Q: What are we starting from?

The target, D,D-heptose 1,7-bisphosphate phosphatase: MADKISAVFLDRDGVVNKKIEMDYVKKWDEFEFLPDAISAIKLINDKNIPVYLITNQSGIGRGKMTQKALDIVHQKMGGALAKEGAHIDEIFVCPHAPEDNCDCRKPKPGLLLQAKEKYPEIDFKNSWFIGDSQIDVEAGKAVGCRTYLLKTSESLMKVVESLNL

The starting design, a 90-residue minibinder: MFRRLAFRRAMALLRFGPSEDAEEVKRKAEAMAADPGSATPERIREIVAELERKEREAGSEVAREWYGNLRRAFEEVLREYEEEERRRRQ

Predicted structure:
Amino acid sequence: MADKISAVFLDRDGVVNKKIEMDYVKKWDEFEFLPDAISAIKLINDKNIPVYLITNQSGIGRGKMTQKALDIVHQKMGGALAKEGAHIDEIFVCPHAPEDNCDCRKPKPGLLLQAKEKYPEIDFKNSWFIGDSQIDVEAGKAVGCRTYLLKTSESLMKVVESLNL
Amino acid sequence: MFRRLAFRRAMALLRFGPSEDAEEVKRKAEAMAADPGSATPERIREIVAELERKEREAGSEVAREWYGNLRRAFEEVLREYEEEERRRRQ
Repeated sequence: MADKISAVFLDRDGVVNKKIEMDYVKKWDEFEFLPDAISAIKLINDKNIPVYLITNQSGIGRGKMTQKALDIVHQKMGGALAKEGAHIDEIFVCPHAPEDNCDCRKPKPGLLLQAKEKYPEIDFKNSWFIGDSQIDVEAGKAVGCRTYLLKTSESLMKVVESLNL
Repeated sequence: MFRRLAFRRAMALLRFGPSEDAEEVKRKAEAMAADPGSATPERIREIVAELERKEREAGSEVAREWYGNLRRAFEEVLREYEEEERRRRQ
């Protein structure tokens, strides 16, 4: 099949930025891009393929951080990407704690469905979801995405280079 | 969906900020996204000028940085549209 890839979905923590063990990125000082993450995103941008983040941020639902704090982190992330000529087209966030039993928290596919609703041109079967946890793979499979489970030892850039984008 | 990479980057950055601070810029940019033929250097210059004013008048460092990043993104959009206009005149 020679169909062009429709979209790339990325988890944020552990894929774009360094994960904080047993804690949350709550302010910009705590956000650190993983090596090659910006260049990987730029490579996808240069292919004219939209990039969306799909991220659980239960720190909000647990009262450990505010939505405004998360917005500032994402503003600064966007600015840093732009300085390198890269961008993320949109971020979809689940703010709920696991015990809230919402419809959007991964491994449920609710955030992916929100992305499809906003961008109806998304074709899941010709889209990749790259995440560092099995919950990402499960969410992507629920809507028919191609999935890649990123290992701690792997570079996002090398993975993106290996995909048929 | 608009296809110019610089415009996509500017729109992406616009989405990351508080909408209430840049509602008029967002409305103008979304209108150009919905009708690419309406995107002219003059309209993009208007956006750049508005962002310049917002940047100067910003009440916090976070807001000033965001307006500045956004202004630079739309300046790049403007450069692309001006270059295309010059090519059409040749």

How does one sit on the other?

A: All structures and outcomes here are computed, and none has been tested experimentally. The binder's first helix lays L5 against the target's N45, A12 against H87 and L13 against G78. Its R8 reaches the target's N48 and H87 and forms a salt bridge with D89, while its R9 and R15 hydrogen-bond to the target backbone at G85 and D89. In the following loop, F16 nestles among the target's H74, Q75, G78, I88 and I91. From the fourth helix, V62, E65 and W66 meet the target's I72, K76 and Q75, respectively.

Q: The first step mutates the binder with R9Y and R15E. What happens?

A: It is predicted to bind far worse, and the starting design remains the incumbent. With no reliable placement, the new contacts are unknown. Both arginines that bonded to the target's backbone are gone, and E15 would put negative charge near its acidic D89 and E90.

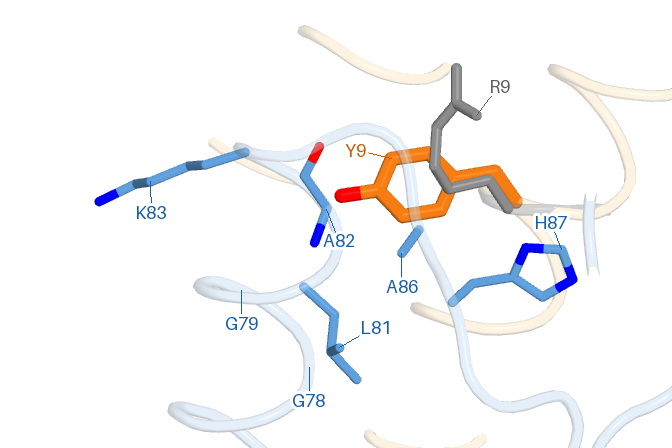
R9Y laid onto the earlier pose near the target's A82 and H87, with the old side chain gray, the new one orange and target residues blue. Each close-up shows one of several predicted models, with close polar atoms joined by dashes; the discussion ignores those that don't recur across predictions.

Q: What about L5Y with L13Q?

A: The pair is predicted to bind far worse and finds no dependable pose. The leucines rested on the target's N45 and G78. Extra bulk at the first or polarity at the second may spoil the seating of the helix.

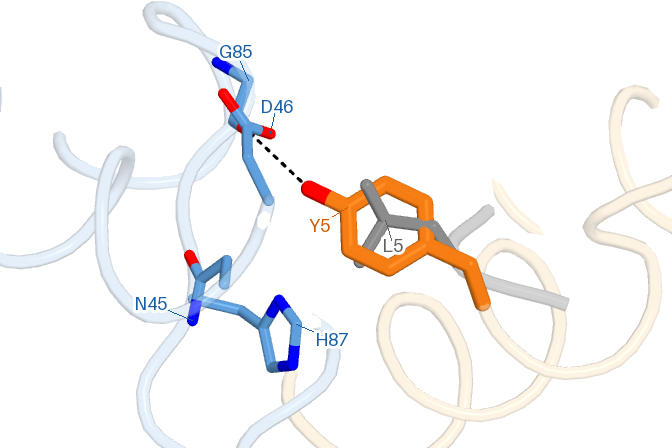
L5Y with the target's N45, D46, G85 and H87.

Q: And R8H with R15Y?

A: Predicted binding is far worse, with the pose uncertain. Histidine is shorter than arginine and mostly neutral, so it is unlikely to keep the salt bridge to the target's D89. R15's bond to that residue's backbone is removed too, so neither mutation can be singled out.

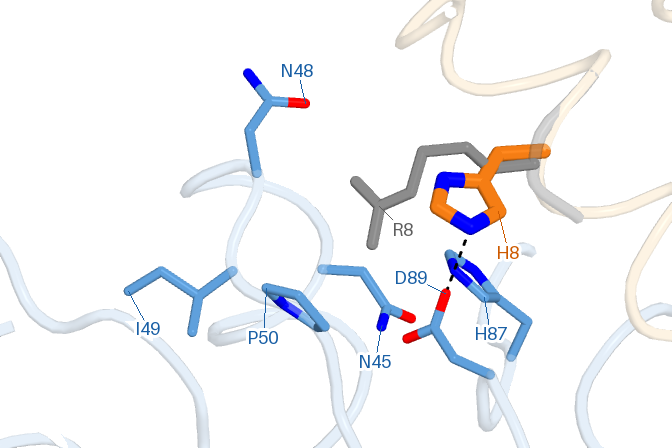
R8H with the target's N48, H87 and D89.

Q: How do R15F and G17S fare?

A: They are predicted to bind far worse. F15 leans on the target's E90 but cannot replace the hydrogen bond to D89, and S17 loses glycine's faint contact with Q75. The binder's F16 and V62 also part from the target's I88 and I72, suggesting a wider loosening.

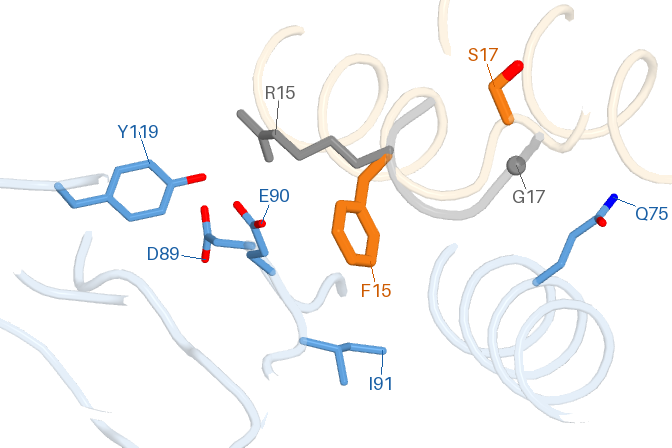
R15F and G17S with the target's Q75, D89 and E90.

Q: Next come R9Y, F16M and P18Y. What do they do?

A: This variant is predicted to bind far worse and cannot be placed with confidence. It gives up R9's bond to the target's G85, reshapes the well-surrounded residue 16, and removes a loop-stiffening proline that grazed the target's Q75. Any of these could contribute.

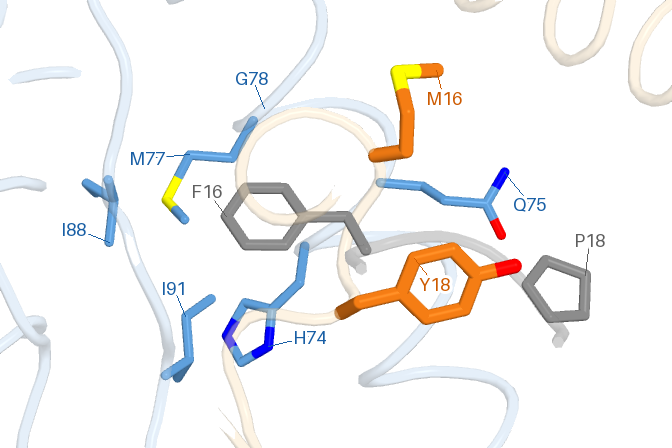
F16M and P18Y laid onto the earlier pose near the target's H74, Q75, I88 and I91.

Q: What follows from F16Y and W66R?

A: The design is predicted to bind better and becomes the incumbent. Y16 keeps the ring's contacts with the target's H74, Q75, G78 and I91, and now hydrogen-bonds to the backbone of I88, presumably through its hydroxyl. R66 lies against the target's Q75 as tryptophan did, and the binder's V62 gains a backbone hydrogen bond to that glutamine. The new bonds may explain the gain, though the mutations share the credit.

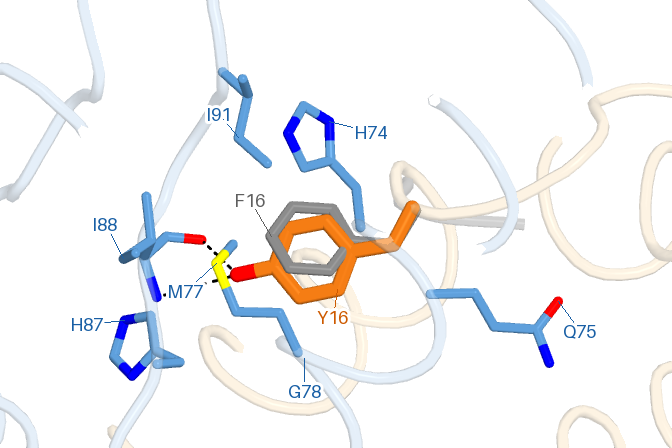
F16Y with the target's H74, Q75, I88 and I91.

Q: On that incumbent, what about R3I, L5D and E65F?

A: Far worse binding is predicted, with no trustworthy pose. R3 only brushed the target's N48, so the other changes seem more consequential: D5 puts a charge where leucine met the target's N45, and F65 cannot form a salt bridge with K76.

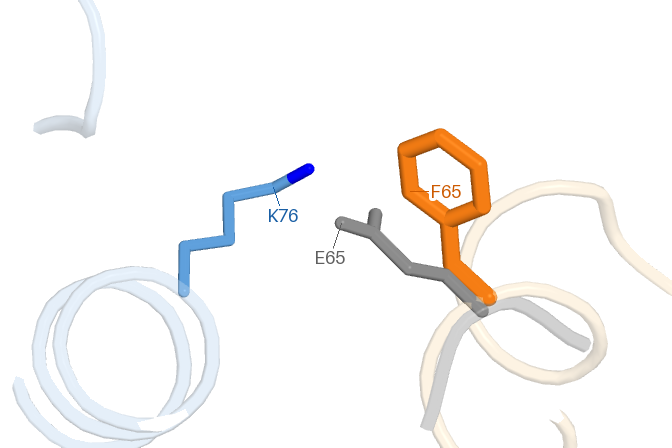
E65F laid onto the earlier pose beside the target's K76.

Q: And R8H paired with L13V?

A: This is predicted to bind far worse, and its placement is unresolved. In the incumbent, R8 ties together the target's N48, I49, H87 and D89, a spread that histidine probably cannot cover. Valine may also fall short of the target's G78 and A82, which L13 reaches.

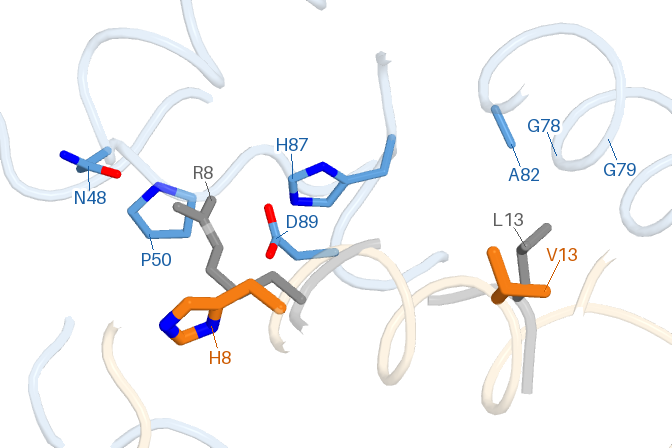
R8H and L13V with the target's N48, G78, A82, H87 and D89.

Q: What do R9K, L13E and R15Q give?

A: They are predicted to bind worse, so the incumbent stays. K9 still meets the target's H87 but loses the bond to G85. Charged E13 only skims the small, nonpolar patch at the target's G78 and A82. Q15 rests against the target's E90, without arginine's salt bridge to it or bond to D89. Contacts thin at every mutated site.

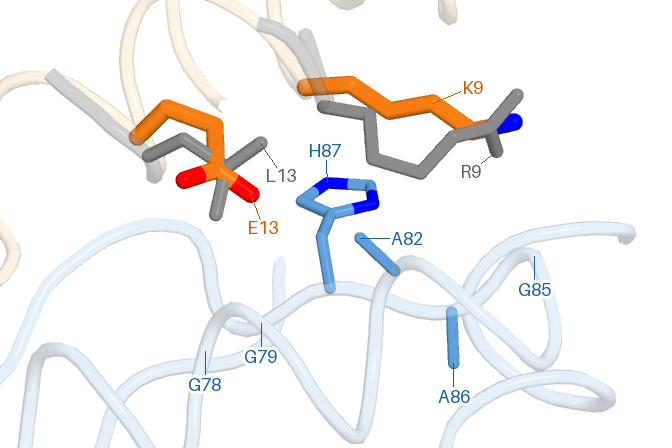
R9K and L13E with the target's G78, A82, G85 and H87.

Q: How about R3S, L5S and E65W?

A: That combination is predicted to bind far worse, and no pose is convincing. Serine offers little to replace L5's contact with the target's N45, while tryptophan removes the charge that paired with its K76. Both are plausible costs.

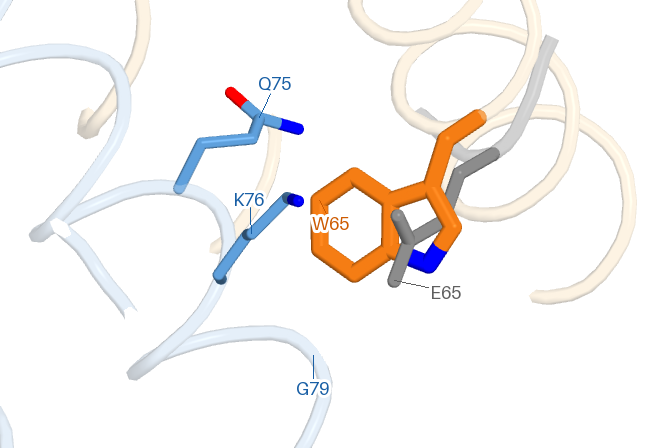
E65W with the target's Q75, K76 and G79.

Q: What happens with A12G, Y16M and A34R?

A: The result is predicted to bind better and takes over as incumbent. M16 gives up tyrosine's hydrogen bond but settles against the target's H74, M77, I88 and I91, a largely nonpolar pocket that plausibly suits a flexible, greasy chain. G12 trades contact with the target's H87 for a light touch on I88 and D89, and R34, in the second helix, has no lasting target contact. The binder's R15 gains a hydrogen bond to the target's Y119, while R9 loses its bond to G85. No mutation is isolated, but methionine at 16 is evidently acceptable here, despite its earlier showing alongside R9Y and P18Y.

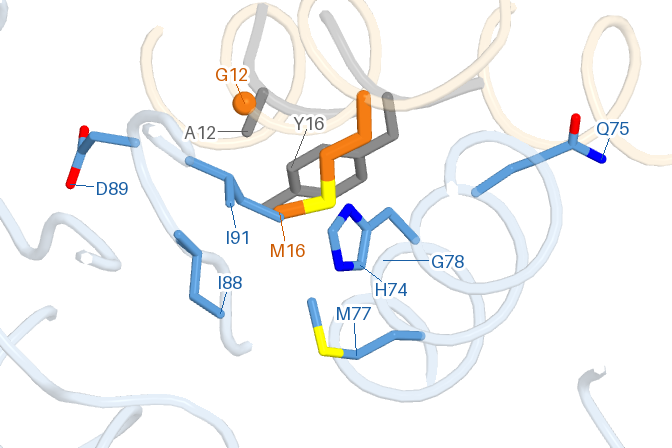
Y16M and A12G with the target's H74, M77, I88, D89 and I91.

Q: Now F2I and R15Y?

A: This design is predicted to bind better, making it the new incumbent. Residue 2 has no persistent target contact before or after. R15 bonded to the target's D89 and Y119, but held its positive charge close to K118. Y15 drops those bonds and lies against the target's E90 and K118, so relieved repulsion and a ring resting on long side chains may outweigh the loss. F2I could still contribute indirectly. The earlier R15Y variant had a different background and also lacked R8.

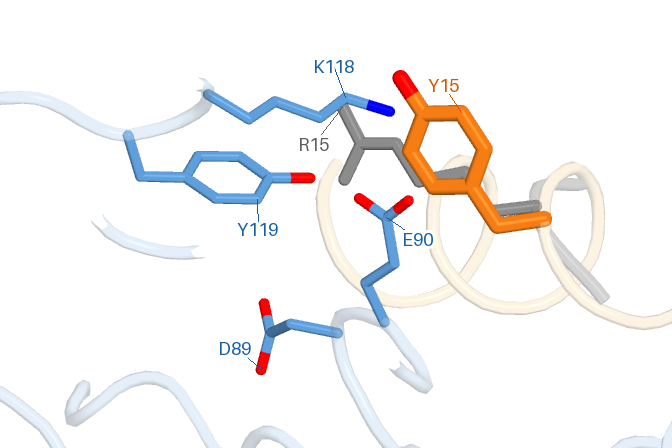
R15Y with the target's D89, E90, K118 and Y119.

Q: What is the outcome for L13K and N69Q?

A: They are predicted to bind far worse, leaving the pose in doubt. N69 hardly met the target's G79, whereas L13 covered G78 and A82. A charge on that patch is the likelier problem.

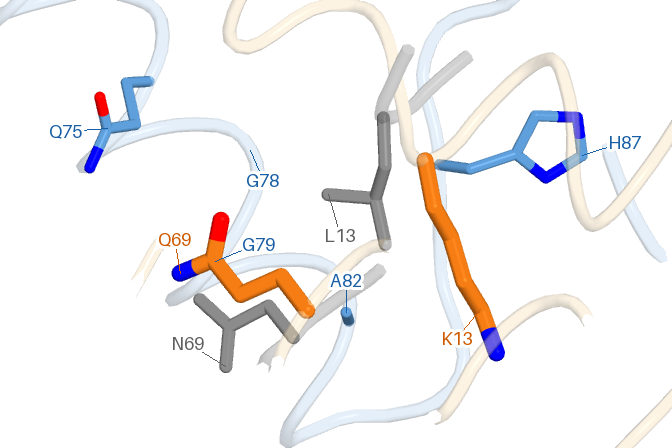
L13K and N69Q laid onto the earlier pose near the target's G78, G79 and A82.

Q: And L5H, Y15F and M16Y together?

A: The prediction is far worse binding. H5 replaces leucine's contact with a hydrogen bond to the backbone of the target's N45. F15 keeps the target's E90 but loses K118. Y16 contacts the target's H74, G78, I88 and I91, without the hydrogen bond it once made. These modest shifts do not fully explain so large a drop.

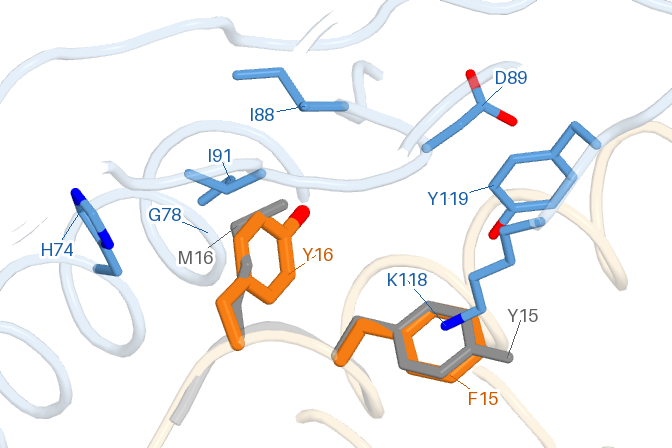
M16Y and Y15F with the target's H74, I88, I91 and K118.

Q: What about L5K, G17D and P18Y?

A: This set is predicted to bind far worse, with no settled placement. L5 lay against the target's N45, and the binder's G17 and P18 sat by the target's D71. An aspartate could repel D71, and replacing both glycine and proline may reshape the loop carrying M16.

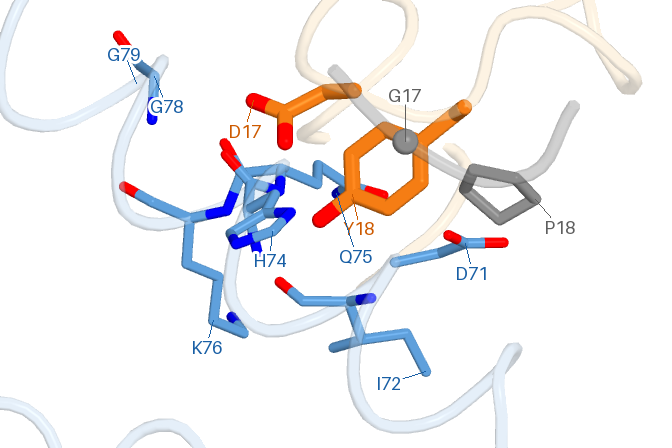
P18Y and G17D laid onto the earlier pose near the target's D71 and Q75.

Q: How do Y15M and E65N compare with the incumbent?

A: They are predicted to bind far worse. M15 touches the target's E90 but no longer K118, and neutral N65 makes no sustained contact where glutamate paired with the target's K76. The binder thus lets go of both lysines, and either loss could matter.

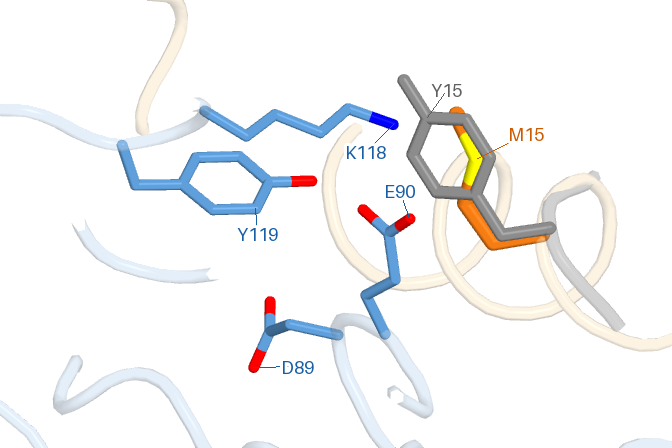
Y15M with the target's E90 and K118.

Q: What do L5S and M16N do?

A: The variant is predicted to bind far worse. S5 leaves the target's N45 and only grazes H87. N16 gains hydrogen bonds to the target's backbone at Q75, I88 and I91, but loses methionine's packing against G78 and I88. Polar bonds must pay for displacing water, and here they apparently fail to cover the lost packing at the two positions.

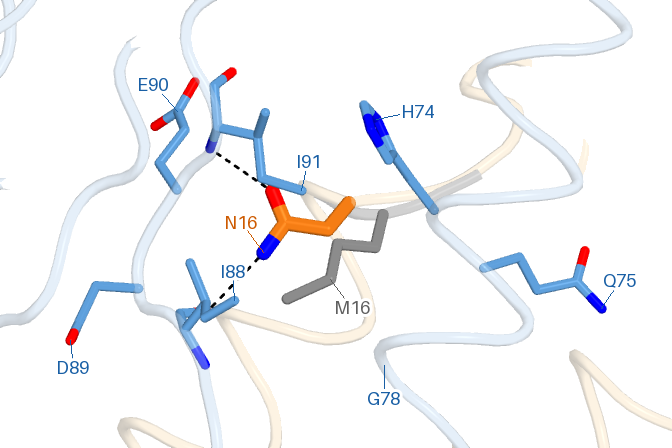
M16N with the target's Q75, G78, I88 and I91.

Q: And M16Q with G17T?

A: Binding is predicted to be far worse. Q16 bonds to the backbone of the target's I88 and touches I91, but no longer covers G78. T17 loses glycine's slight contacts with the target's D71 and Q75. The binder's R66 gains a hydrogen bond to Q75, yet a polar pocket residue or a less pliable loop may cost more.

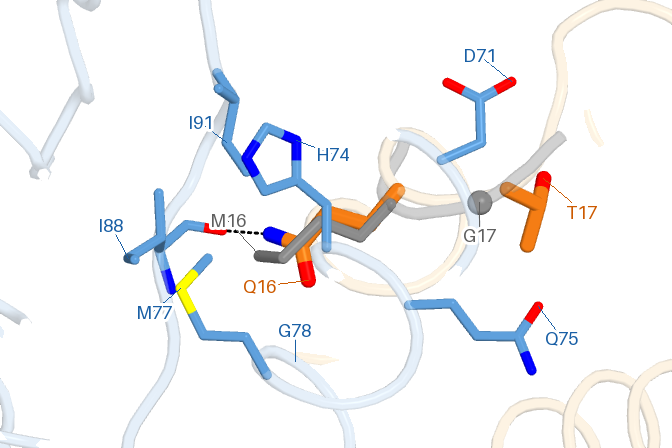
M16Q and G17T with the target's D71, Q75, G78, I88 and I91.

Q: Which design comes out on top?

A: The incumbent established by F2I and R15Y, which also carries A12G, F16M, A34R and W66R. It is predicted to bind far better than the start, with a confidently modelled interface.

Its sequence is: MIRRLAFRRAMGLLYMGPSEDAEEVKRKAEAMARDPGSATPERIREIVAELERKEREAGSEVARERYGNLRRAFEEVLREYEEEERRRRQ

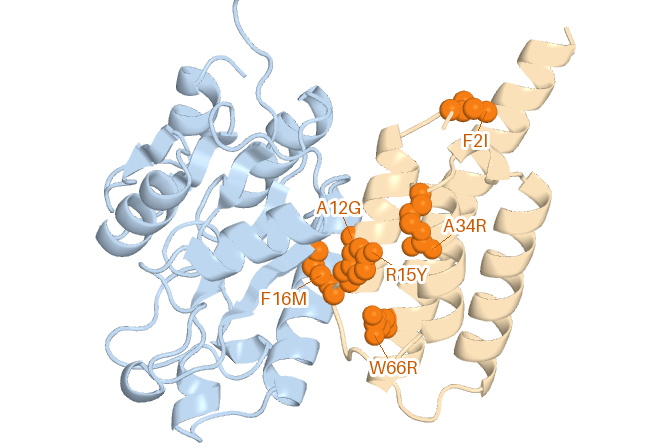
The whole final complex, with the target pale blue, the binder pale orange and side chains that differ from the start as orange spheres.

Q: So what does this target want from a binder?

A: Since the mutations came in groups, each preference is an inference. The predictions favor leucines at binder positions 5 and 13, against the target's N45 and its G78 and A82 patch. They favor arginine at 8, reaching the target's N48, I49, H87 and D89, and at 9, by G85 and H87. Position 15 does well with tyrosine spanning the target's E90 and K118, and 16 with a sizeable hydrophobic chain, here methionine, against I88 and I91. On the fourth helix, they favor keeping V62 by the target's I72, R66 by Q75 and an acidic residue at 65 for K76.

They argue against charged or polar replacements for the leucines, amide side chains at 16, shortening R8, removing the charge at 65 and disturbing G17 or P18. Extra hydrogen bonds are not enough to improve predicted binding when close nonpolar contact is lost along the way.